The target was a type II toxin-antitoxin system RelE/ParE family toxin from Candidatus Bathyarchaeota archaeon.

Target sequence: MGKAKYSLAVTKRFKKSFEKLPKDVQERVYEKLILLLENPHLGIRLRGELSGLYRLRVGDYRVIYAIDKEKRLIVLLDVGHRRRIY

Starting nanobody (VHH), numbered sequentially along the chain: QVQLQESGGGLVQPGGSLRLSCAASGFTISDYNMGWFRQAPGKEREFVAASLWLGGLKNYADSVKGRFTISTDNAKNTVYLQMNSLNSGDTAVYYCAAMSGNRLRVTSPEQYDYWGQGTQVTVSS

Backbone model:
């Protein structure tokens, strides 16, 4: 269990959005990202305009990400309050 | 080539303070999770503190919370560990370590790619 199957790729947008989150939310998101690396489909698959992307719930916040199965990457695209993010 | 060089260790009285430095070369610390570990004789290397590249989050072992502070200076490519209120239980060799930012278990020494040579901290009894 000490080695995840997937690795992260973090966009500049995600990093900036993450830095704006309250510190307690940052910690909760971090904990959920550990779980996401163990199970890339932990979030729900999005449809419509965002088809092919995933959304992970963290309380009132959402992480938007993509899965690149060939490269075994989880690409973190954005994070924010549910009312302001997709 | 990647190198991590610790400095600032030494002998200190109980209740005293030390500041450890870790100068990094061959990579940019702002792209990595940076950690401090320590190892006392006959014991396993244990987690002390980490600075996550994501959001600048800090993580501390329970035994050092409130006494130790990890920080970074990106311009100097250097990571620090300020150690206050030292006691005999803090005596150990302290190691700086770096982990690629695509891993997250900062308390797990096996996930760190690069390690310094260590600096001895001795708290006199």
């Amino acid at each position: 269990m000490g080695k995840a199957k997937y690795s992260l790729a973090v966009t500049k947008r995600f990093k900036k959005s993450f830095e704006k989150l309250p510190k307690d939310v940052q910690e909760r998101v971090y904990e959920k990202l550990i779980l996401l690396l163990e199970n890339p489909h932990l979030g729900i698959r999005l449809r419509g305009e965002l088809s092919g992307l995933y959304r992970l719930r963290v309380g009132d916040y959402r992480v938007i990400y993509a899965i690149d199965k060939e490269k075994r990457l989880i690409v973190l695209l954005d994070v924010g309050h549910r009312r302001r993010i997709y | 080539q990647v190198q991590l060089q610790e400095s600032g260790g030494g002998l200190v009285q109980p209740g005293g303070s030390l500041r450890l430095s870790c100068a990094a070369s061959g990579f940019t610390i702002s792209d990595y999770n940076m950690g401090w570990f320590r190892q006392a004789p006959g014991k396993e290397r244990e987690f002390v503190a980490a600075s996550l590249w994501l959001g600048g989050l800090k993580n501390y072992a329970d035994s050092v919370k409130g006494r130790f502070t990890i920080s970074t200076d990106n311009a100097k490519n250097t990571v620090y560990l300020q150690m206050n209120s030292l006691n005999s239980g803090d005596t150990a060799v302290y190691y700086c370590a770096a982990m690629s930012g695509n891993r997250l278990r900062v308390t797990s020494p096996e996930q760190y790619d690069y390690w310094g040579q260590g600096t001895q901290v001795t708290v006199s009894s």

All structures and outcomes were predicted by computation, and none was measured experimentally.

## Step 1: L54F+L104P

The binder with L54F+L104P was a weaker predicted hit than the starting design, which remained the template (the best design so far). Binder L54 in CDR2 had rested against target F14 and F18. Binder L104 in CDR3 had contacted target L8, Y30, L33, I34 and L37, with a backbone hydrogen bond to Y30. The variant could not be placed reliably. Phenylalanine is bulkier than leucine and proline constrains the backbone, so either could have disturbed the fit.

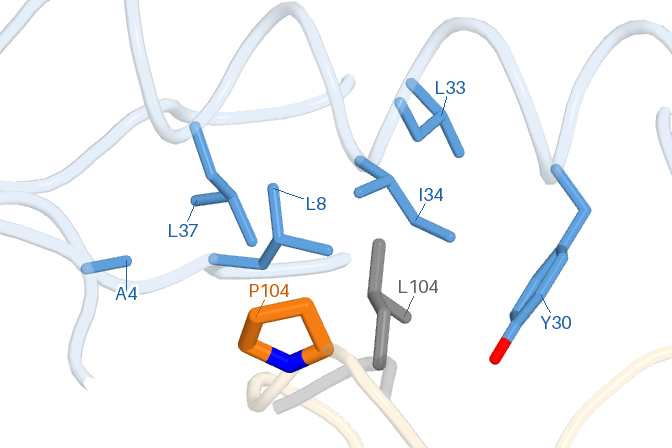
L104P overlaid on the template pose near target L8, Y30, L33, I34 and L37, with the old side chain gray, the new one orange and target residues blue. Only one of the repeated predictions is pictured each time, with dashes for its possible hydrogen bonds; the text follows the consensus of the predictions, so the two can differ.

## Step 2: N102K+R105L

The sequence containing N102K+R105L was predicted to bind more tightly and became the template. In CDR3, N102 had packed against target S7 and L8, whereas K102 only grazed L8. Binder R105 gave up a salt bridge to target E38, and L105 just reached target I34. These diminished contacts did not explain the gain.

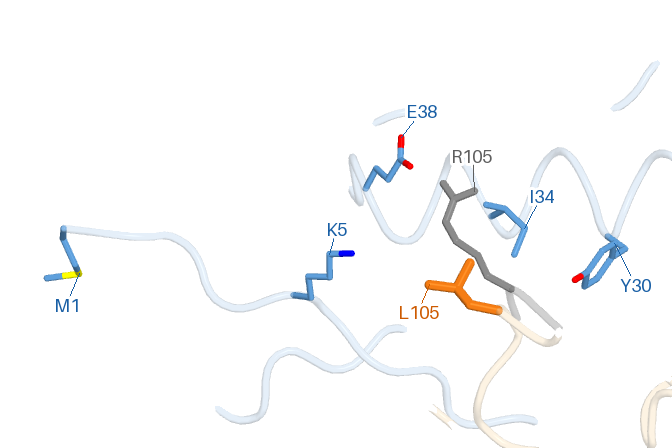
R105L with target Y30, I34 and E38.

## Step 3: M99L+K102N+L105P

With M99L+K102N+L105P, the template was outperformed in predicted binding, and all three CDR3 mutations were carried forward. The restored N102 formed a main-chain hydrogen bond with the backbone of target V10, and P105 packed against target L37. Binder residue 99 made no consistent contact before or after, while binder L104 lost its hydrogen bond to target Y30 and its packing on L33. Proline may have steadied the loop while supplying a nonpolar contact, but its contribution was not isolated.

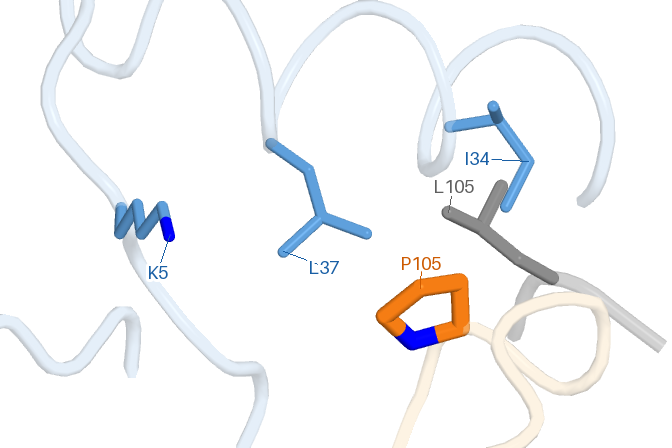
L105P with target K5, I34 and L37.

## Step 4: L54Y+G55R+N59G

L54Y+G55R+N59G appeared to leave predicted affinity far lower, and the template was kept. In the template, L54 lay against target F14, K15 and F18, the G55 backbone hydrogen-bonded to target K23, and N59 hydrogen-bonded to target Y30. All three CDR2 positions changed together and no dependable binding geometry emerged, so the loss could not be assigned to any one.

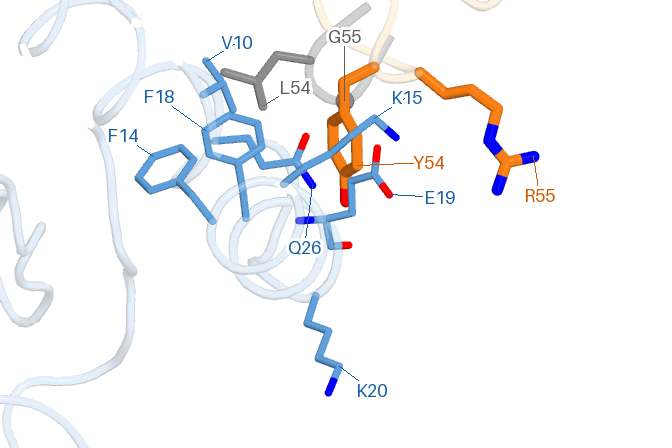
L54Y+G55R overlaid on the template pose near target F14, K15, F18 and E19.

## Step 5: L54I+N102Y

Built from the template, the L54I+N102Y variant was modelled as a much weaker binder and was discarded. Its position on the target was uncertain. Isoleucine branches nearer the backbone than leucine and may have fitted poorly against target F14, K15 and F18. Alternatively, the large tyrosine may have disrupted the backbone bond between binder residue 102 and target V10.

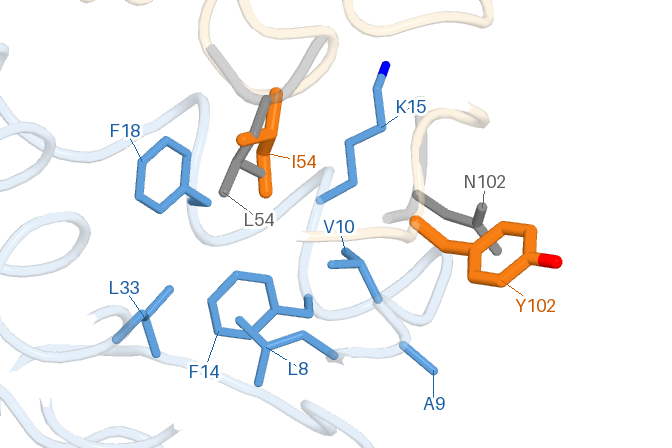
L54I+N102Y with target V10, F14, K15 and F18.

## Step 6: W53M+L57I+N59Y

The binder with W53M+L57I+N59Y was a far weaker predicted hit and was not retained. In the template's CDR2, W53 had contacted target V10 and K15, L57 had contacted target F18, K23, Q26 and Y30, and N59 had hydrogen-bonded to Y30. Without a trustworthy model of the variant complex, altered packing could not be distinguished from loss of the asparagine's polar contact.

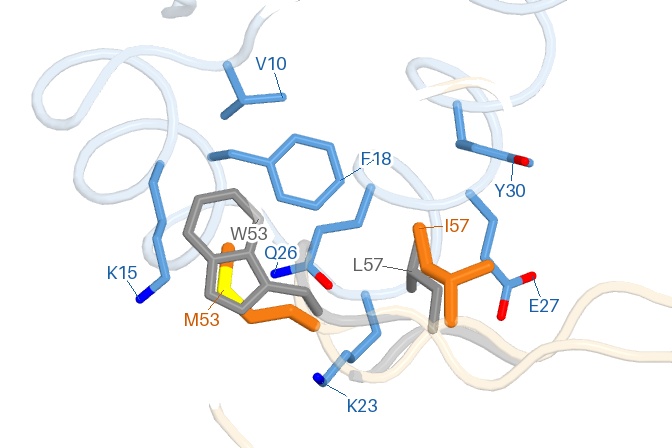
W53M+L57I with target V10, K15, F18, Q26 and Y30.

## Step 7: G55L

The sequence containing G55L was computed to bind far more loosely, so the template stood. Binder G55 had hydrogen-bonded through its backbone to target K23, and the variant had no well-defined placement. This single mutation suggested that the CDR2 loop depended on glycine, either for its small size or for backbone angles that other residues adopt poorly.

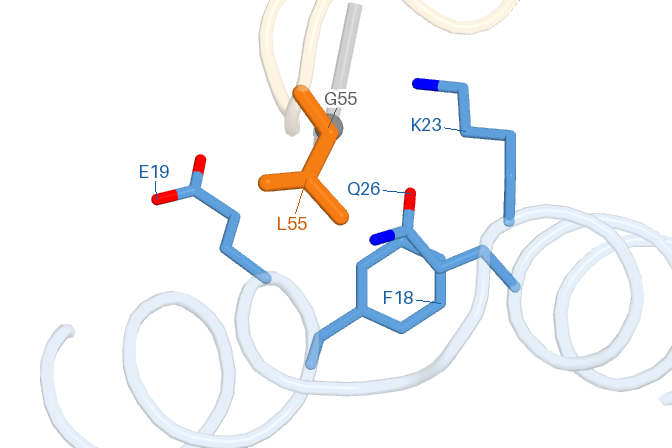
G55L overlaid on the template pose near target F18, E19, K23 and Q26.

## Step 8: L104A

When L104A was introduced, the template remained by far the better predicted binder. Binder L104 had packed against target L8 and Y30, and the alanine variant could not be positioned with confidence. A methyl group was probably too short to cover this hydrophobic surface between a target strand and helix.

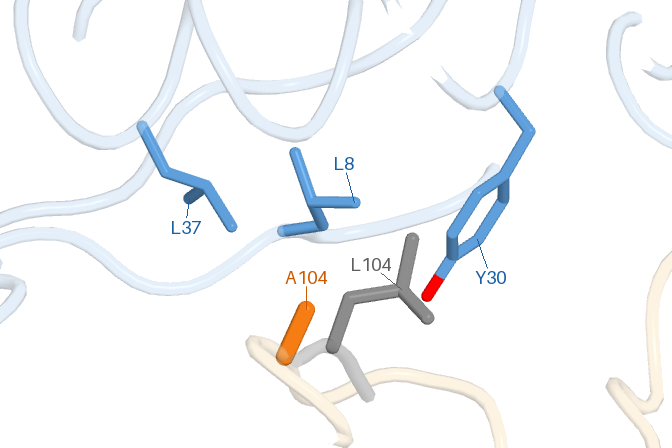
L104A with target L8, Y30 and L37.

## Step 9: L54G

L54G appeared to leave computed affinity much lower and was dropped. It removed the binder side chain that had lain against target F14, K15 and F18, and no reliable complex was obtained. Lost hydrophobic packing was a likely cause, although two consecutive glycines may also have made CDR2 too flexible.

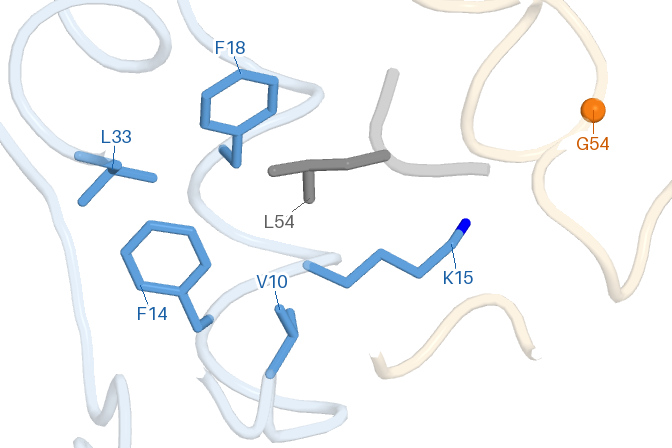
L54G overlaid on the template pose near target F14, K15 and F18.

## Step 10: N102D

The N102D variant, built from the template, was the stronger predicted binder and replaced it. D102 kept the backbone hydrogen bond with target V10, and binder G55 gained one from its backbone to target E19. Aspartate is close to asparagine in shape, and its negative charge may have suited a target rich in lysine and arginine, although no salt bridge was seen.

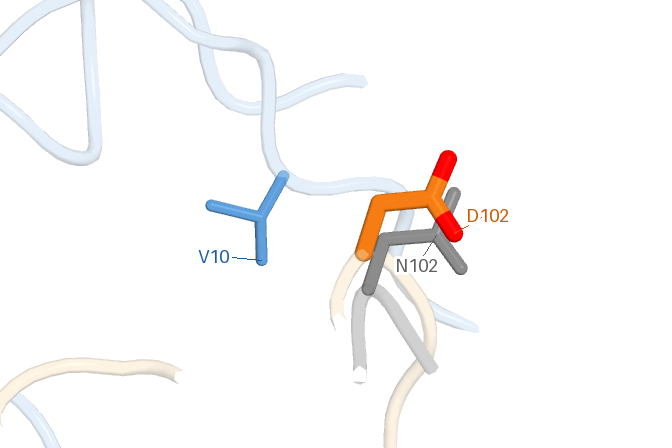
N102D with target V10.

## Step 11: W53L

The binder with W53L was a predicted hit comparable to the template, which was kept. W53 had packed against target V10 and K15, whereas L53 retained only K15, and the bond from binder G55 to target E19 disappeared. Neither the large indole ring nor that hydrogen bond therefore seemed essential.

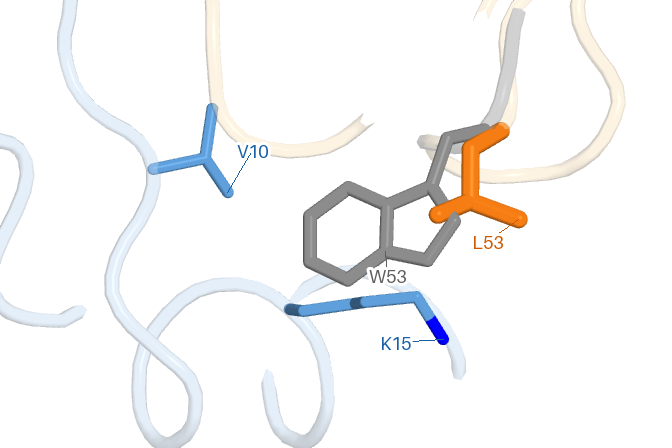
W53L with target V10 and K15.

## Step 12: G55N+L57I+Q111L

The sequence containing G55N+L57I+Q111L was predicted to bind more loosely and was set aside. N55 exchanged glycine's backbone bonds to target E19 and K23 for packing on F18 and E19 and a hydrogen bond to Q26. Binder I57 still contacted target F18 and Y30, and L111 in CDR3 packed against target S7, which Q111 had only brushed. Binder R103 gained a hydrogen bond to the target L8 backbone, but binder L54 lost contact with target F14. The new interactions apparently did not make up for those lost in CDR2.

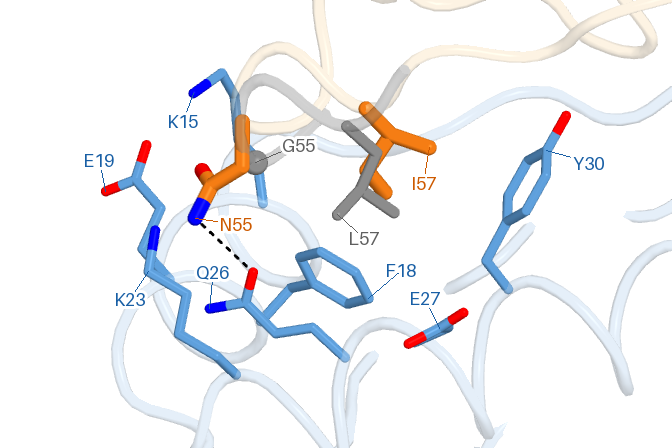
G55N+L57I with target F18, E19, K23, Q26 and Y30.

## Step 13: G55A+N59G

Against G55A+N59G, the template remained much the better binder in the predictions. A55 packed against target F18 but lacked the backbone bonds to E19 and K23, while G59 lost the hydrogen bond to target Y30. One added methyl group seemed a poor exchange for these polar contacts, although the two mutations were not separated.

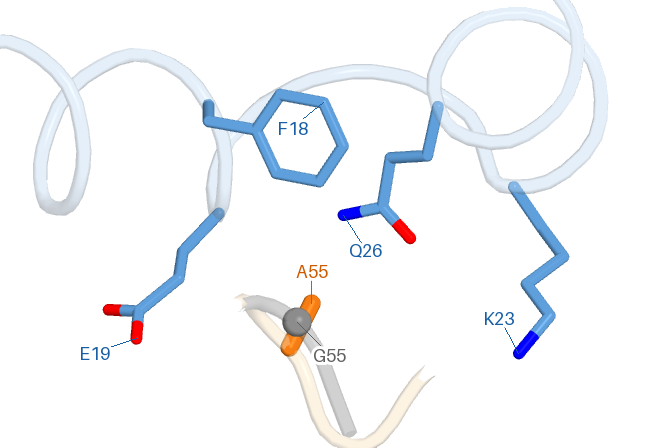
G55A with target F18, E19, K23 and Q26.

## Step 14: R103G+V106I

R103G+V106I seemed to leave modelled affinity far lower and was not adopted. Binder R103 and V106 had made only marginal contact with target L8 and Y30, respectively, and the variant had no convincing placement, so contacts did not explain the loss. Both residues lay near binder L104 and may have helped shape CDR3.

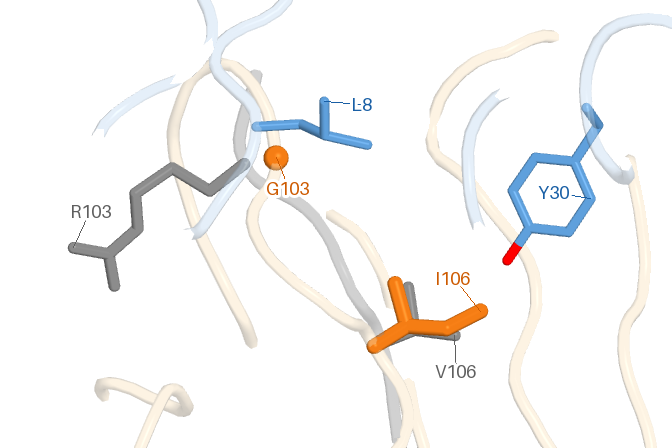
R103G+V106I overlaid on the template pose near target L8 and Y30.

## Step 15: G55R+N59D+R103L

Derived from the template, the G55R+N59D+R103L variant was predicted to be the far weaker binder and was rejected. Its binding mode was unresolved. The mutations affected residues that had hydrogen-bonded to target E19, K23 and Y30 or lightly touched L8. Given the G55L result, replacing glycine could have sufficed, but the other mutations may have contributed.

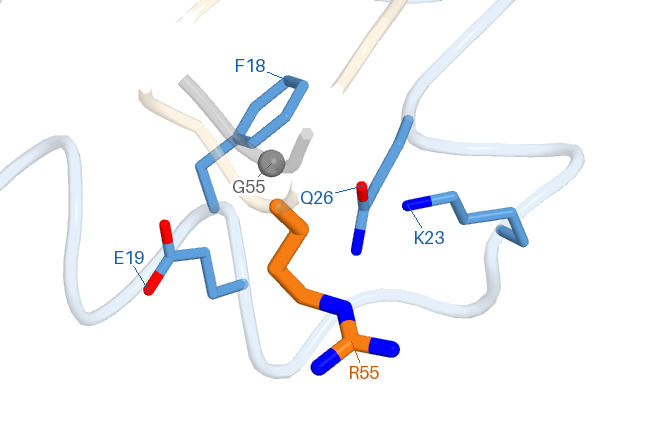
G55R overlaid on the template pose near target F18, E19, K23 and Q26.

## Step 16: L54Y+L104F

The binder with L54Y+L104F was a much weaker computed hit, leaving the template unchanged. Binder L54 had contacted target F14, K15 and F18, while binder L104 had packed against target L8, V10 and Y30 and paired with the L8 backbone. No reliable arrangement was found for the variant. Aromatic rings may have been too bulky at one or both sites.

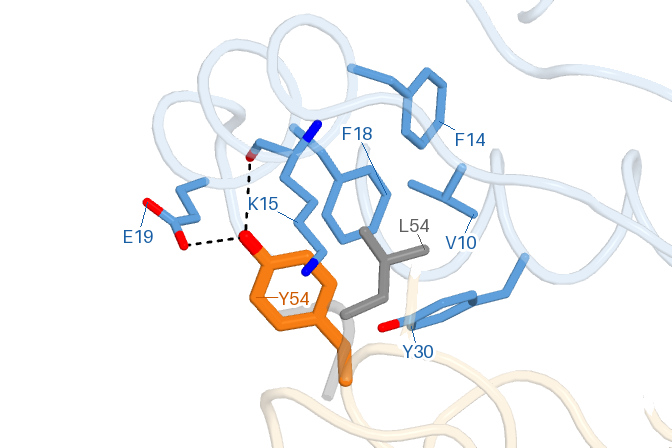
L54Y with target F14, K15 and F18.

## Step 17: L54Y+G55R+D102L

The sequence containing L54Y+G55R+D102L was expected to bind far more loosely and was not carried forward. It placed larger residues where CDR2 met target F14, F18 and E19, and removed the charge from the binder residue paired with target V10. The complex could not be modelled confidently, and any of the three could have contributed.

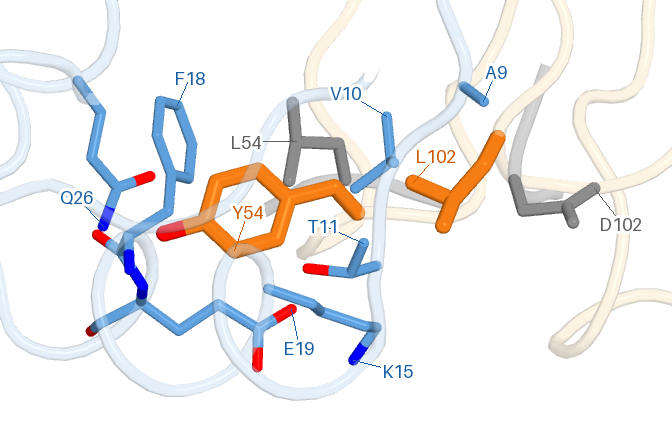
L54Y+D102L overlaid on the template pose near target V10, K15, F18 and E19.

## Resulting design and target preferences

The best design was the template from step 10, which differed from the start by M99L+N102D+R105P. It was predicted to bind far better than the starting nanobody, with moderate confidence in the modelled interface.

Final sequence: QVQLQESGGGLVQPGGSLRLSCAASGFTISDYNMGWFRQAPGKEREFVAASLWLGGLKNYADSVKGRFTISTDNAKNTVYLQMNSLNSGDTAVYYCAALSGDRLPVTSPEQYDYWGQGTQVTVSS

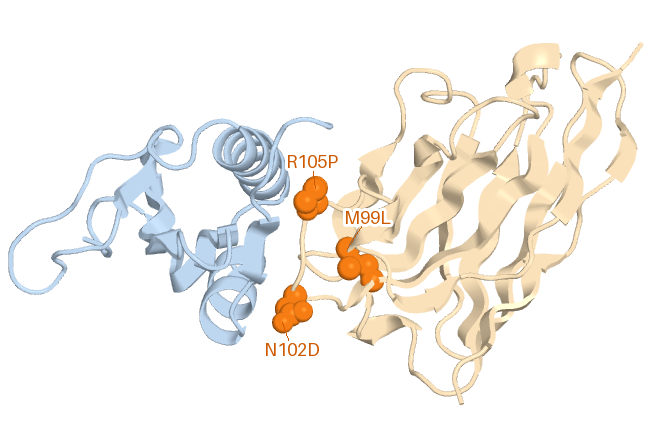
The final complex, with the target pale blue, the binder pale orange and side chains differing from the start as orange spheres.

The predictions favored leucine at two binder anchors: L54 against helical target residues F14, K15 and F18, and L104 against target L8, V10 and Y30. Binder L52 and L57 added packing around target Y30, and position 53 accepted tryptophan or leucine beside target K15. Polar contacts came from binder G55, whose backbone bonded to target E19 and K23, and binder N59, which bonded to target Y30 but was never varied alone. In CDR3, the backbones of D102 and L104 paired with the target strand at V10 and L8. Aspartate was preferred to asparagine at 102, and nonpolar P105 met target L37, with the original salt bridge apparently dispensable.

The predictions argued most directly against truncating either leucine anchor or replacing G55. They also disfavored aromatic residues at binder positions 54 and 104 and substitutions at 57, 59, 103 and 106, although that evidence came only from combined mutations.